User: What chemical problem does this site pose for a nanobody?

Model: The target is the LigA subunit of the aromatic-ring opening dioxygenase LigAB, from the Rhizobium/Agrobacterium group. The site mixes charged and hydrophobic helical side chains with exposed backbone, so a binder must cover nonpolar surface without stranding polar groups. Every structure and binding outcome here is computed, not measured.

User: Here are the sequences, each numbered sequentially rather than by an antibody scheme.

Target: MSDTEVARFMVGVSMDAAALQRFHANPDAELKRFGISDSAAKIIKSKDAPAIHKAIKTNFGANAAADTVNVVVVVL

Starting nanobody: DVQLQASGGGSVQAGGSLRLSCVASQNVFTGGSAGWYRQVPGSQRERVALINPFGTYYAGSVEGRFTISRDNAKNSIYLQMNNLKPEDSAVYYCRAVSTGDYWGQGTQVTVSS

Structure prediction before any mutation:
């Protein structure tokens, strides 16, 4: 549940330069814009790279996990 | 001025179906997120269903039974509610978040056992 929100947010924002810039400027506002739950927002804002990597692997499979380091570095 | 108007509520027996509609006076459902929330008196509003550019999301209690959809041409979102249960009884509110944060006035859903 929260893992799905975290994974989709991270991957989606990494692919959208405008969303990425807004997120870096004001993380809380961008999380609110996309309706992210409090629990998922807490995970994203904690910058817990291992938890985020695991969420992406679970939701997008092993092949997407190979690119996960870049997604986490770009967004966080 | 953005106005959201929710409709389609009513009374139904358990196991029944309802379809809620929410119409916006302007194009506000495409810039961020849109969703349905519900509230029982004495409780906080809970998120029931959400649609954003990354997908759809559902509360665990409604997953598999409710479906959110969006029709951008009609500035509308919908909530198809199947296999309704008494615990689904609440006021249902639609919401759009983009440059602003807009709420509808709600529509009552009452499910009898």
């Amino acid at each position: 549940m929260s893992d799905t929100e975290v994974a989709r947010f991270m991957v989606g924002v990494s692919m959208d330069a405008a969303a990425l810039q807004r997120f870096h400027a004001n993380p809380d506002a961008e999380l609110k814009r996309f309706g992210i739950s409090d629990s998922a927002a807490k995970i994203i804002k904690s910058k817990d790279a291992p938890a985020i990597h695991k969420a992406i692997k679970t939701n997008f499979g092993a092949n997407a996990a190979a690119d996960t380091v870049n997604v986490v570095v770009v967004v966080l | 001025d953005v106005q959201l108007q929710a409709s389609g509520g009513g009374s139904v027996q358990a196991g029944g179906s309802l379809r809620l509609s929410c119409v916006a006076s302007q194009n506000v459902f495409t810039g961020g997120s849109a969703g349905w929330y519900r509230q029982v008196p004495g409780s906080q509003r809970e998120r029931v269903a959400l649609i954003n550019p990354f997908g759809t999301y559902y509360a665990g209690s409604v997953e598999g039974r409710f479906t959110i959809s969006r029709d951008n041409a009609k500035n509308s979102i919908y909530l198809q509610m199947n296999n309704l249960k008494p615990e689904d009884s609440a006021v249902y509110y639609c919401r759009a978040v983009s440059t602003g944060d807009y709420w509808g006035q709600g529509t009552q859903v009452t499910v009898s056992s």

What does L50I with S98T do to affinity?

Model: It is predicted to reduce it sharply, leaving no reliable pose. The binder's Leu50, in CDR2, rests on target Gly35, while its Ser98, in CDR3, hydrogen-bonds through backbone to target Arg33. Both replacements branch close to the backbone, which may crowd these contacts.

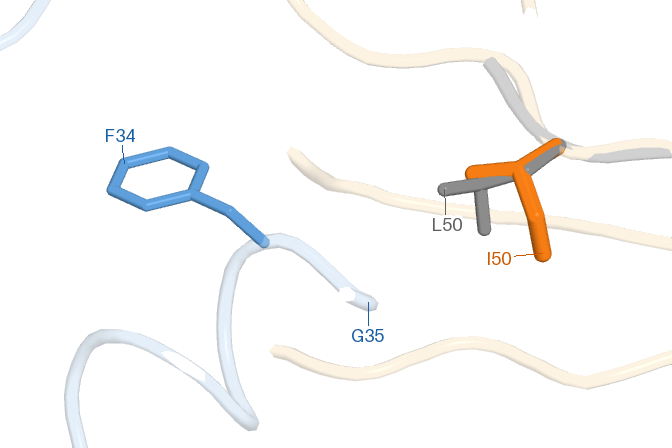
L50I overlaid on the earlier pose near Phe34 and Gly35, with the old side chain gray, the new orange and target residues blue. Only one of the repeated predictions is pictured each time, with dashes for its possible hydrogen bonds; the description keeps to bonds found in a majority of the models.

User: If you tried S33L with V97D, what would you anticipate?

Model: A steep predicted decline, with no dependable placement. The binder's Ser33, in CDR1, hydrogen-bonds to the backbone of target Arg33 and Gly35, and leucine lacks its hydroxyl. Aspartate also removes the nonpolar surface that binder Val97 lays against target Lys32 and Arg33.

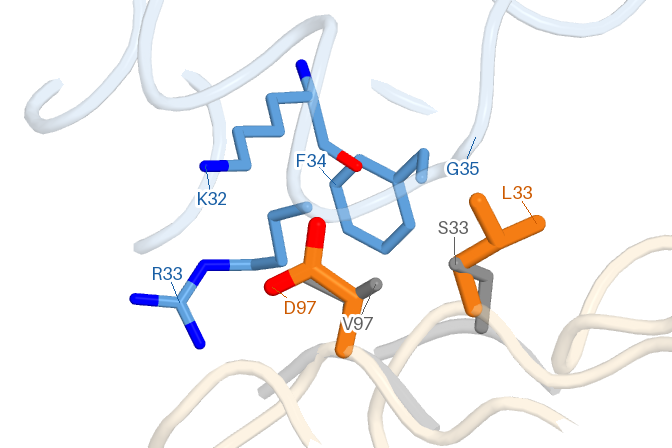
S33L and V97D overlaid on the earlier pose beside target Lys32, Arg33, Phe34 and Gly35.

User: What is the expected affinity change for F54Q with S98E?

Model: A large decrease, and the pose becomes uncertain. The binder's Phe54, in CDR2, lies against target Arg8, Phe9, Gly12, Val13 and Phe34. Polar glutamine probably covers this largely hydrophobic patch poorly, though the new glutamate may share the blame.

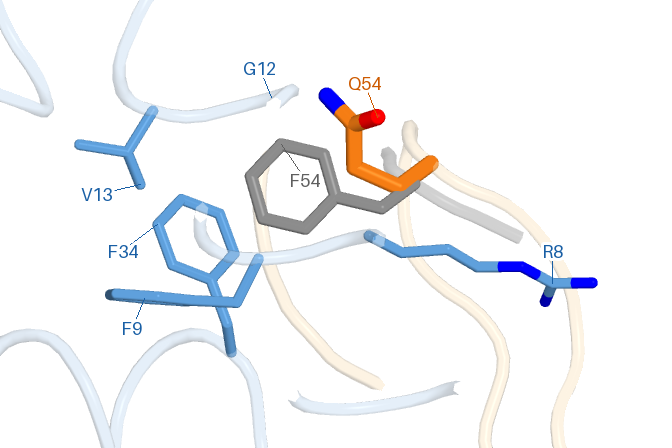
F54Q overlaid on the earlier pose among target Arg8, Phe9, Gly12, Val13 and Phe34.

User: If we make F54W and T99V, do we lose affinity?

Model: No, we are predicted to gain it. The binder's Trp54 meets the same target residues as phenylalanine, plausibly covering them more fully. Its Val99, in CDR3, only grazes target Arg33, as threonine did. The ring is the likelier cause, though neither edit is isolated. This mutant becomes the working design.

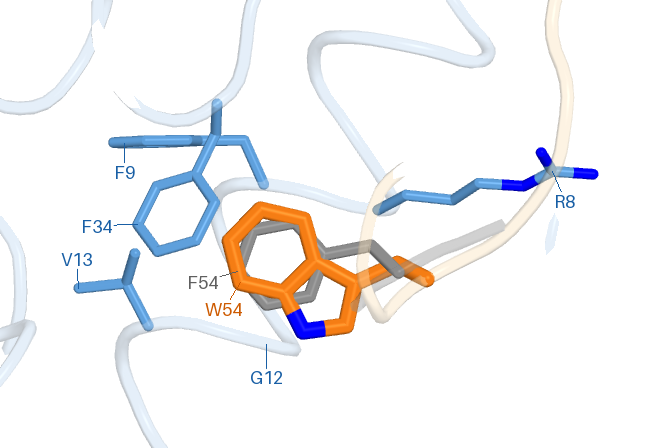
F54W against target Arg8, Phe9, Gly12, Val13 and Phe34.

User: How is binding affected by S33T with P53A?

Model: Very negatively in the prediction, which finds no convincing pose. The binder's Ser33 and Pro53 both touch target Phe34. Threonine keeps the hydroxyl but adds a methyl where space may be tight, while alanine gives up proline's packing and its restraint on CDR2.

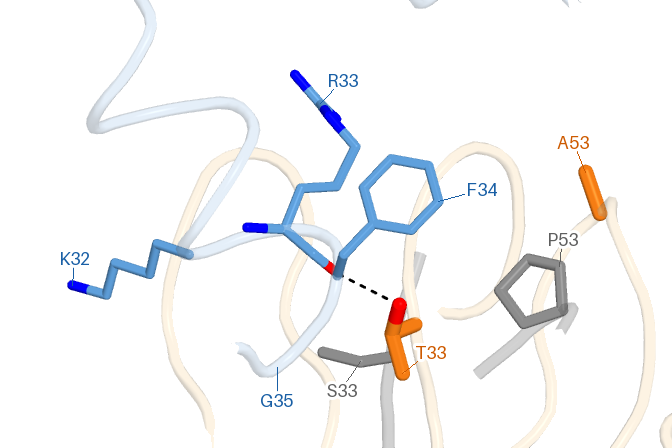
S33T and P53A near target Lys32, Arg33, Phe34 and Gly35.

User: What does L50Y with V99D do to affinity?

Model: It raises predicted affinity. Where leucine touched only target Gly35, the binder's Tyr50 packs against Glu5 and Gly35, hydrogen-bonding to the former and to the latter's backbone. Binder Asp99 turns a glancing contact with target Arg33 into a salt bridge. These gains appear to outweigh the loss of binder Ser98's hydrogen bond, and both edits join the working design.

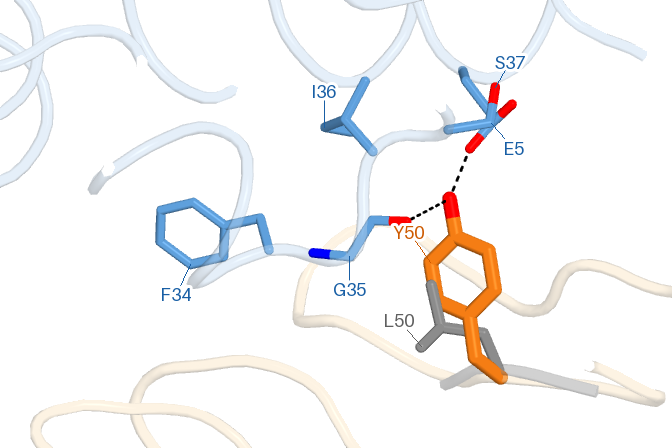
L50Y beside target Glu5, Phe34, Gly35, Ile36 and Ser37.

User: What would you anticipate from N52L with S98L?

Model: A severe predicted decline, without a trustworthy pose. The binder's Asn52 hydrogen-bonds to the backbone of target Phe34. Leucine is similar in size but could leave that backbone unpartnered. Binder Ser98 now only skims target Arg33, so its part is less clear.

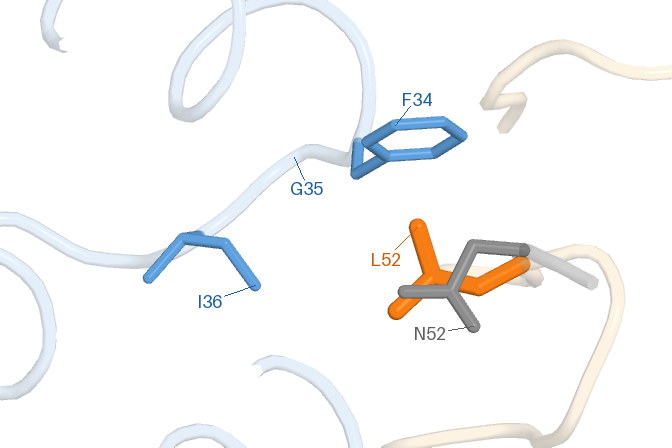
N52L overlaid on the earlier pose near target Phe34, Gly35 and Ile36.

User: What affinity change is expected for S98I with D99G?

Model: A decrease. The binder's Gly99 cannot keep the salt bridge to target Arg33, and its Ile98 brushes that arginine just as serine did. The missing charge pair is the simplest explanation.

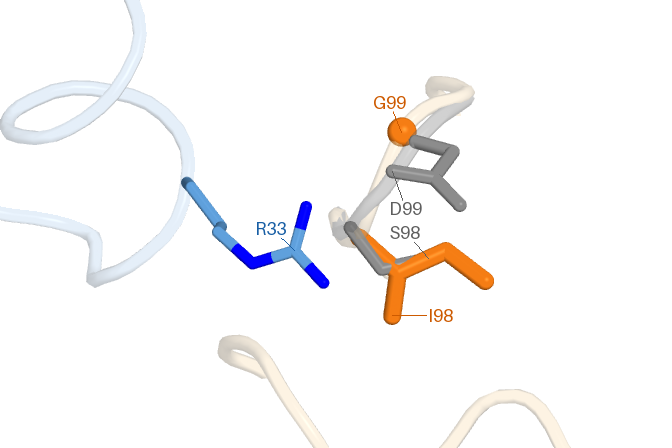
S98I and D99G beside target Arg33.

User: If we make Y50F and T56Y, do we lose affinity?

Model: Yes, predicted affinity falls. The binder's Phe50 retains packing on target Gly35 but loses both hydrogen bonds and the Glu5 contact. Tyr56, also in CDR2, makes only slight contact with target Arg8, where threonine had a backbone hydrogen bond. Binder Ser98 regains its bond to target Arg33, apparently too little to compensate.

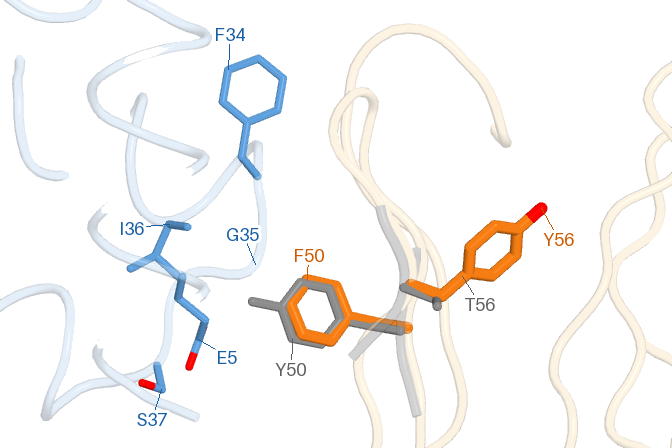
Y50F and T56Y with target Glu5, Phe34, Gly35, Ile36 and Ser37.

User: How is binding affected by S33T with T56L?

Model: Very negatively, with no reliable complex predicted. Leucine may disturb binder Thr56's backbone bond to target Arg8. Still, S33T has now lost the pose alongside different edits, suggesting that even an extra methyl crowds the target loop.

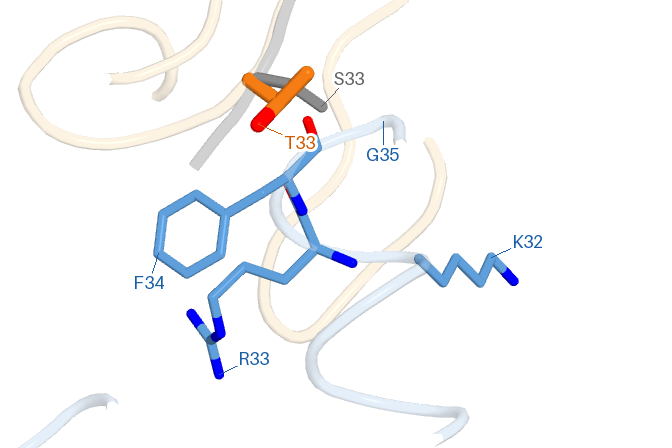
S33T overlaid on the earlier pose beside target Lys32, Arg33, Phe34 and Gly35.

User: What does Y57F with D99E do to affinity?

Model: It greatly reduces predicted affinity. Yet the binder's Phe57, in CDR2, packs against target Thr4, Glu5 and Arg8 as tyrosine did, and its Glu99 keeps the salt bridge to target Arg33. The contacts do not explain this drop.

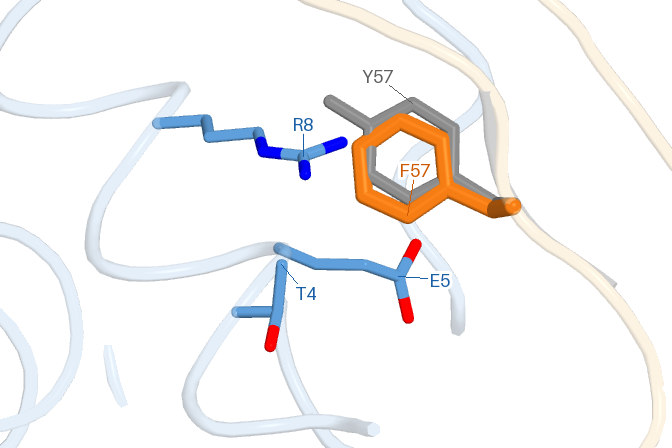
Y57F against target Thr4, Glu5 and Arg8.

User: If you tried Y57R with S98M, what would you anticipate?

Model: A major predicted decline, with the pose unresolved. Replacing binder Tyr57 removes a flat ring from the target helix and may bring positive charge near target Arg8. Methionine adds bulk where binder Ser98 hardly meets the target.

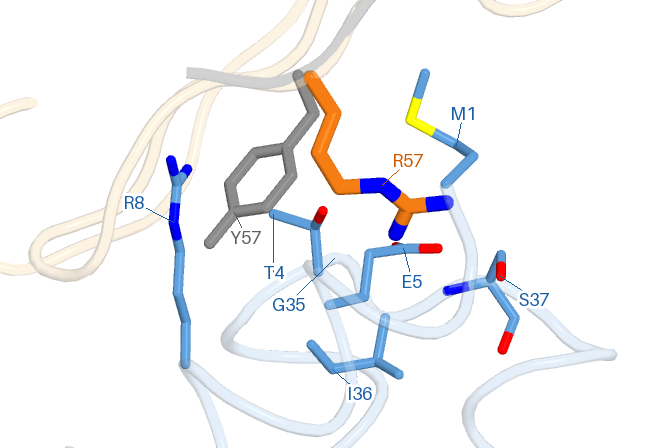
Y57R overlaid on the earlier pose near target residues including Thr4, Glu5 and Arg8.

User: What is the expected change for Y50I with G55R?

Model: A large decrease, with no credible placement. Isoleucine cannot supply binder Tyr50's hydrogen bonds to target Glu5 and Gly35. Binder Gly55 just touches target Arg8, so arginine there could repel it or strain the CDR2 turn.

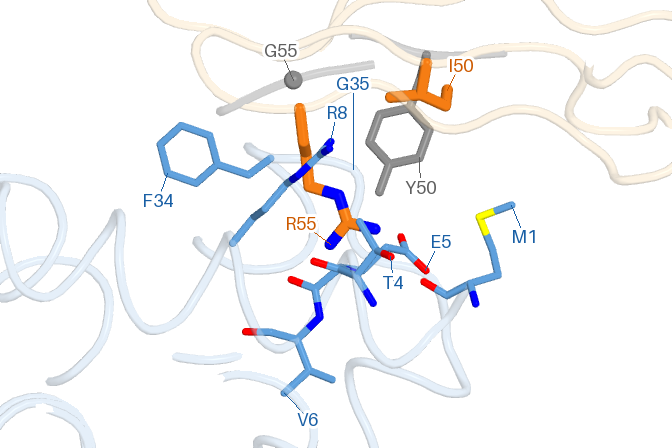
Y50I and G55R overlaid on the earlier pose near target residues including Glu5, Arg8, Phe34 and Gly35.

User: If we make Y57R and D101E, do we lose affinity?

Model: Yes, predicted affinity falls steeply and no firm pose emerges. The binder's Asp101, in CDR3, forms a salt bridge with target Lys32, which longer glutamate might misalign. This repeat loss with Y57R, however, casts suspicion on the arginine.

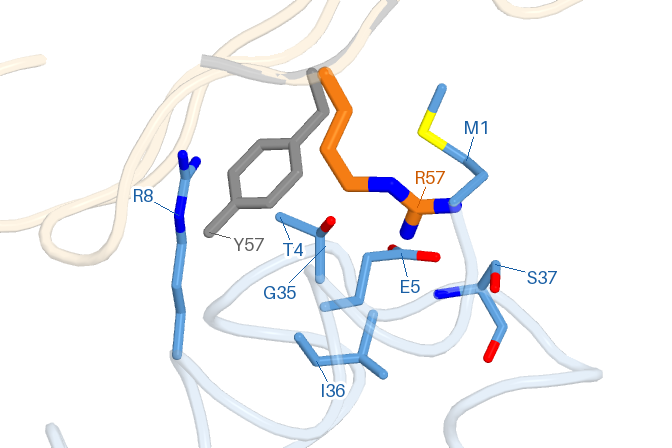
Y57R overlaid on the earlier pose beside target residues including Thr4, Glu5 and Arg8.

User: How is binding affected by S33K with V97L?

Model: Very negatively, and the predicted pose is unreliable. Lysine puts a long, charged chain where binder Ser33 nestles against the target backbone, near target Lys32 and Arg33. Leucine may also fit those residues less well than binder Val97.

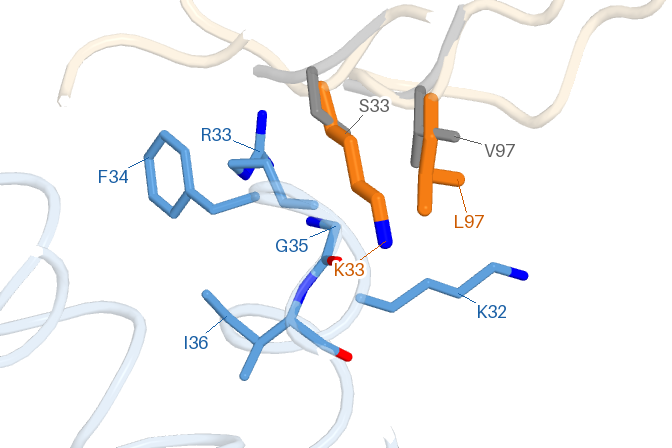
S33K and V97L overlaid on the earlier pose beside target Lys32, Arg33, Phe34, Gly35 and Ile36.

User: What does G32S with Y57L do to affinity?

Model: It reduces predicted affinity heavily, leaving the placement in doubt. The binder's Gly32 lightly touches target Arg33 and Phe34, and serine could reshape CDR1 there. Leucine removes binder Tyr57's ring from target Thr4, Glu5 and Arg8. Either could be responsible.

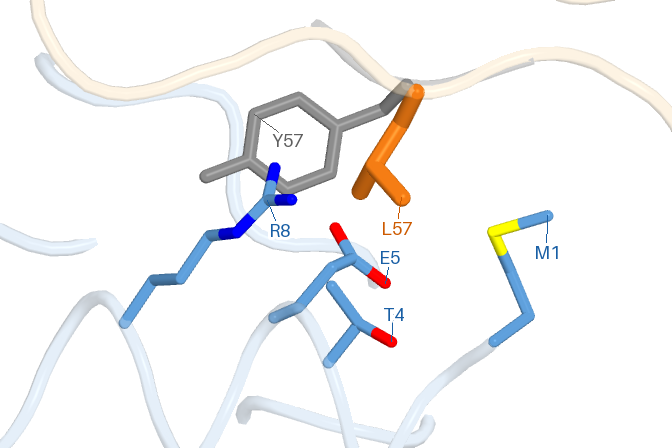
Y57L overlaid on the earlier pose near target Met1, Thr4, Glu5 and Arg8.

User: Which design comes out best?

Model: The working design, carrying L50Y, F54W and T99D, the last reached through valine. It has a confidently modelled interface and is predicted to bind far better than the start.

Final nanobody: DVQLQASGGGSVQAGGSLRLSCVASQNVFTGGSAGWYRQVPGSQRERVAYINPWGTYYAGSVEGRFTISRDNAKNSIYLQMNNLKPEDSAVYYCRAVSDGDYWGQGTQVTVSS

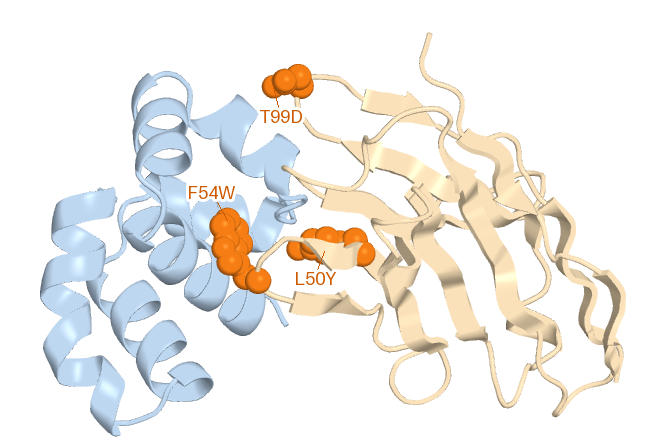
The final complex, with the target pale blue, the binder pale orange and side chains that differ from the start as orange spheres.

User: What does this target want from a binder?

Model: The predictions favor a large aromatic, the binder's Trp54, over the patch around target Phe9, Val13 and Phe34, with binder Pro53 alongside and Tyr57 along the target helix. The target backbone from Arg33 to Gly35 suits hydrogen-bonding partners: the binder's small Ser33, its Asn52 and its Tyr50, which also reaches target Glu5. Favored charge pairs join binder Arg47 in the framework, Asp99 and Asp101 to target Glu5, Arg33 and Lys32 respectively, with binder Val97 packing against the last two.

Because edits come in pairs, individual blame remains an inference. Even so, the predictions disfavor enlarging the binder's Ser33, stripping polar groups from its positions 50, 52 or 99, putting glutamine at 54, or replacing Tyr57.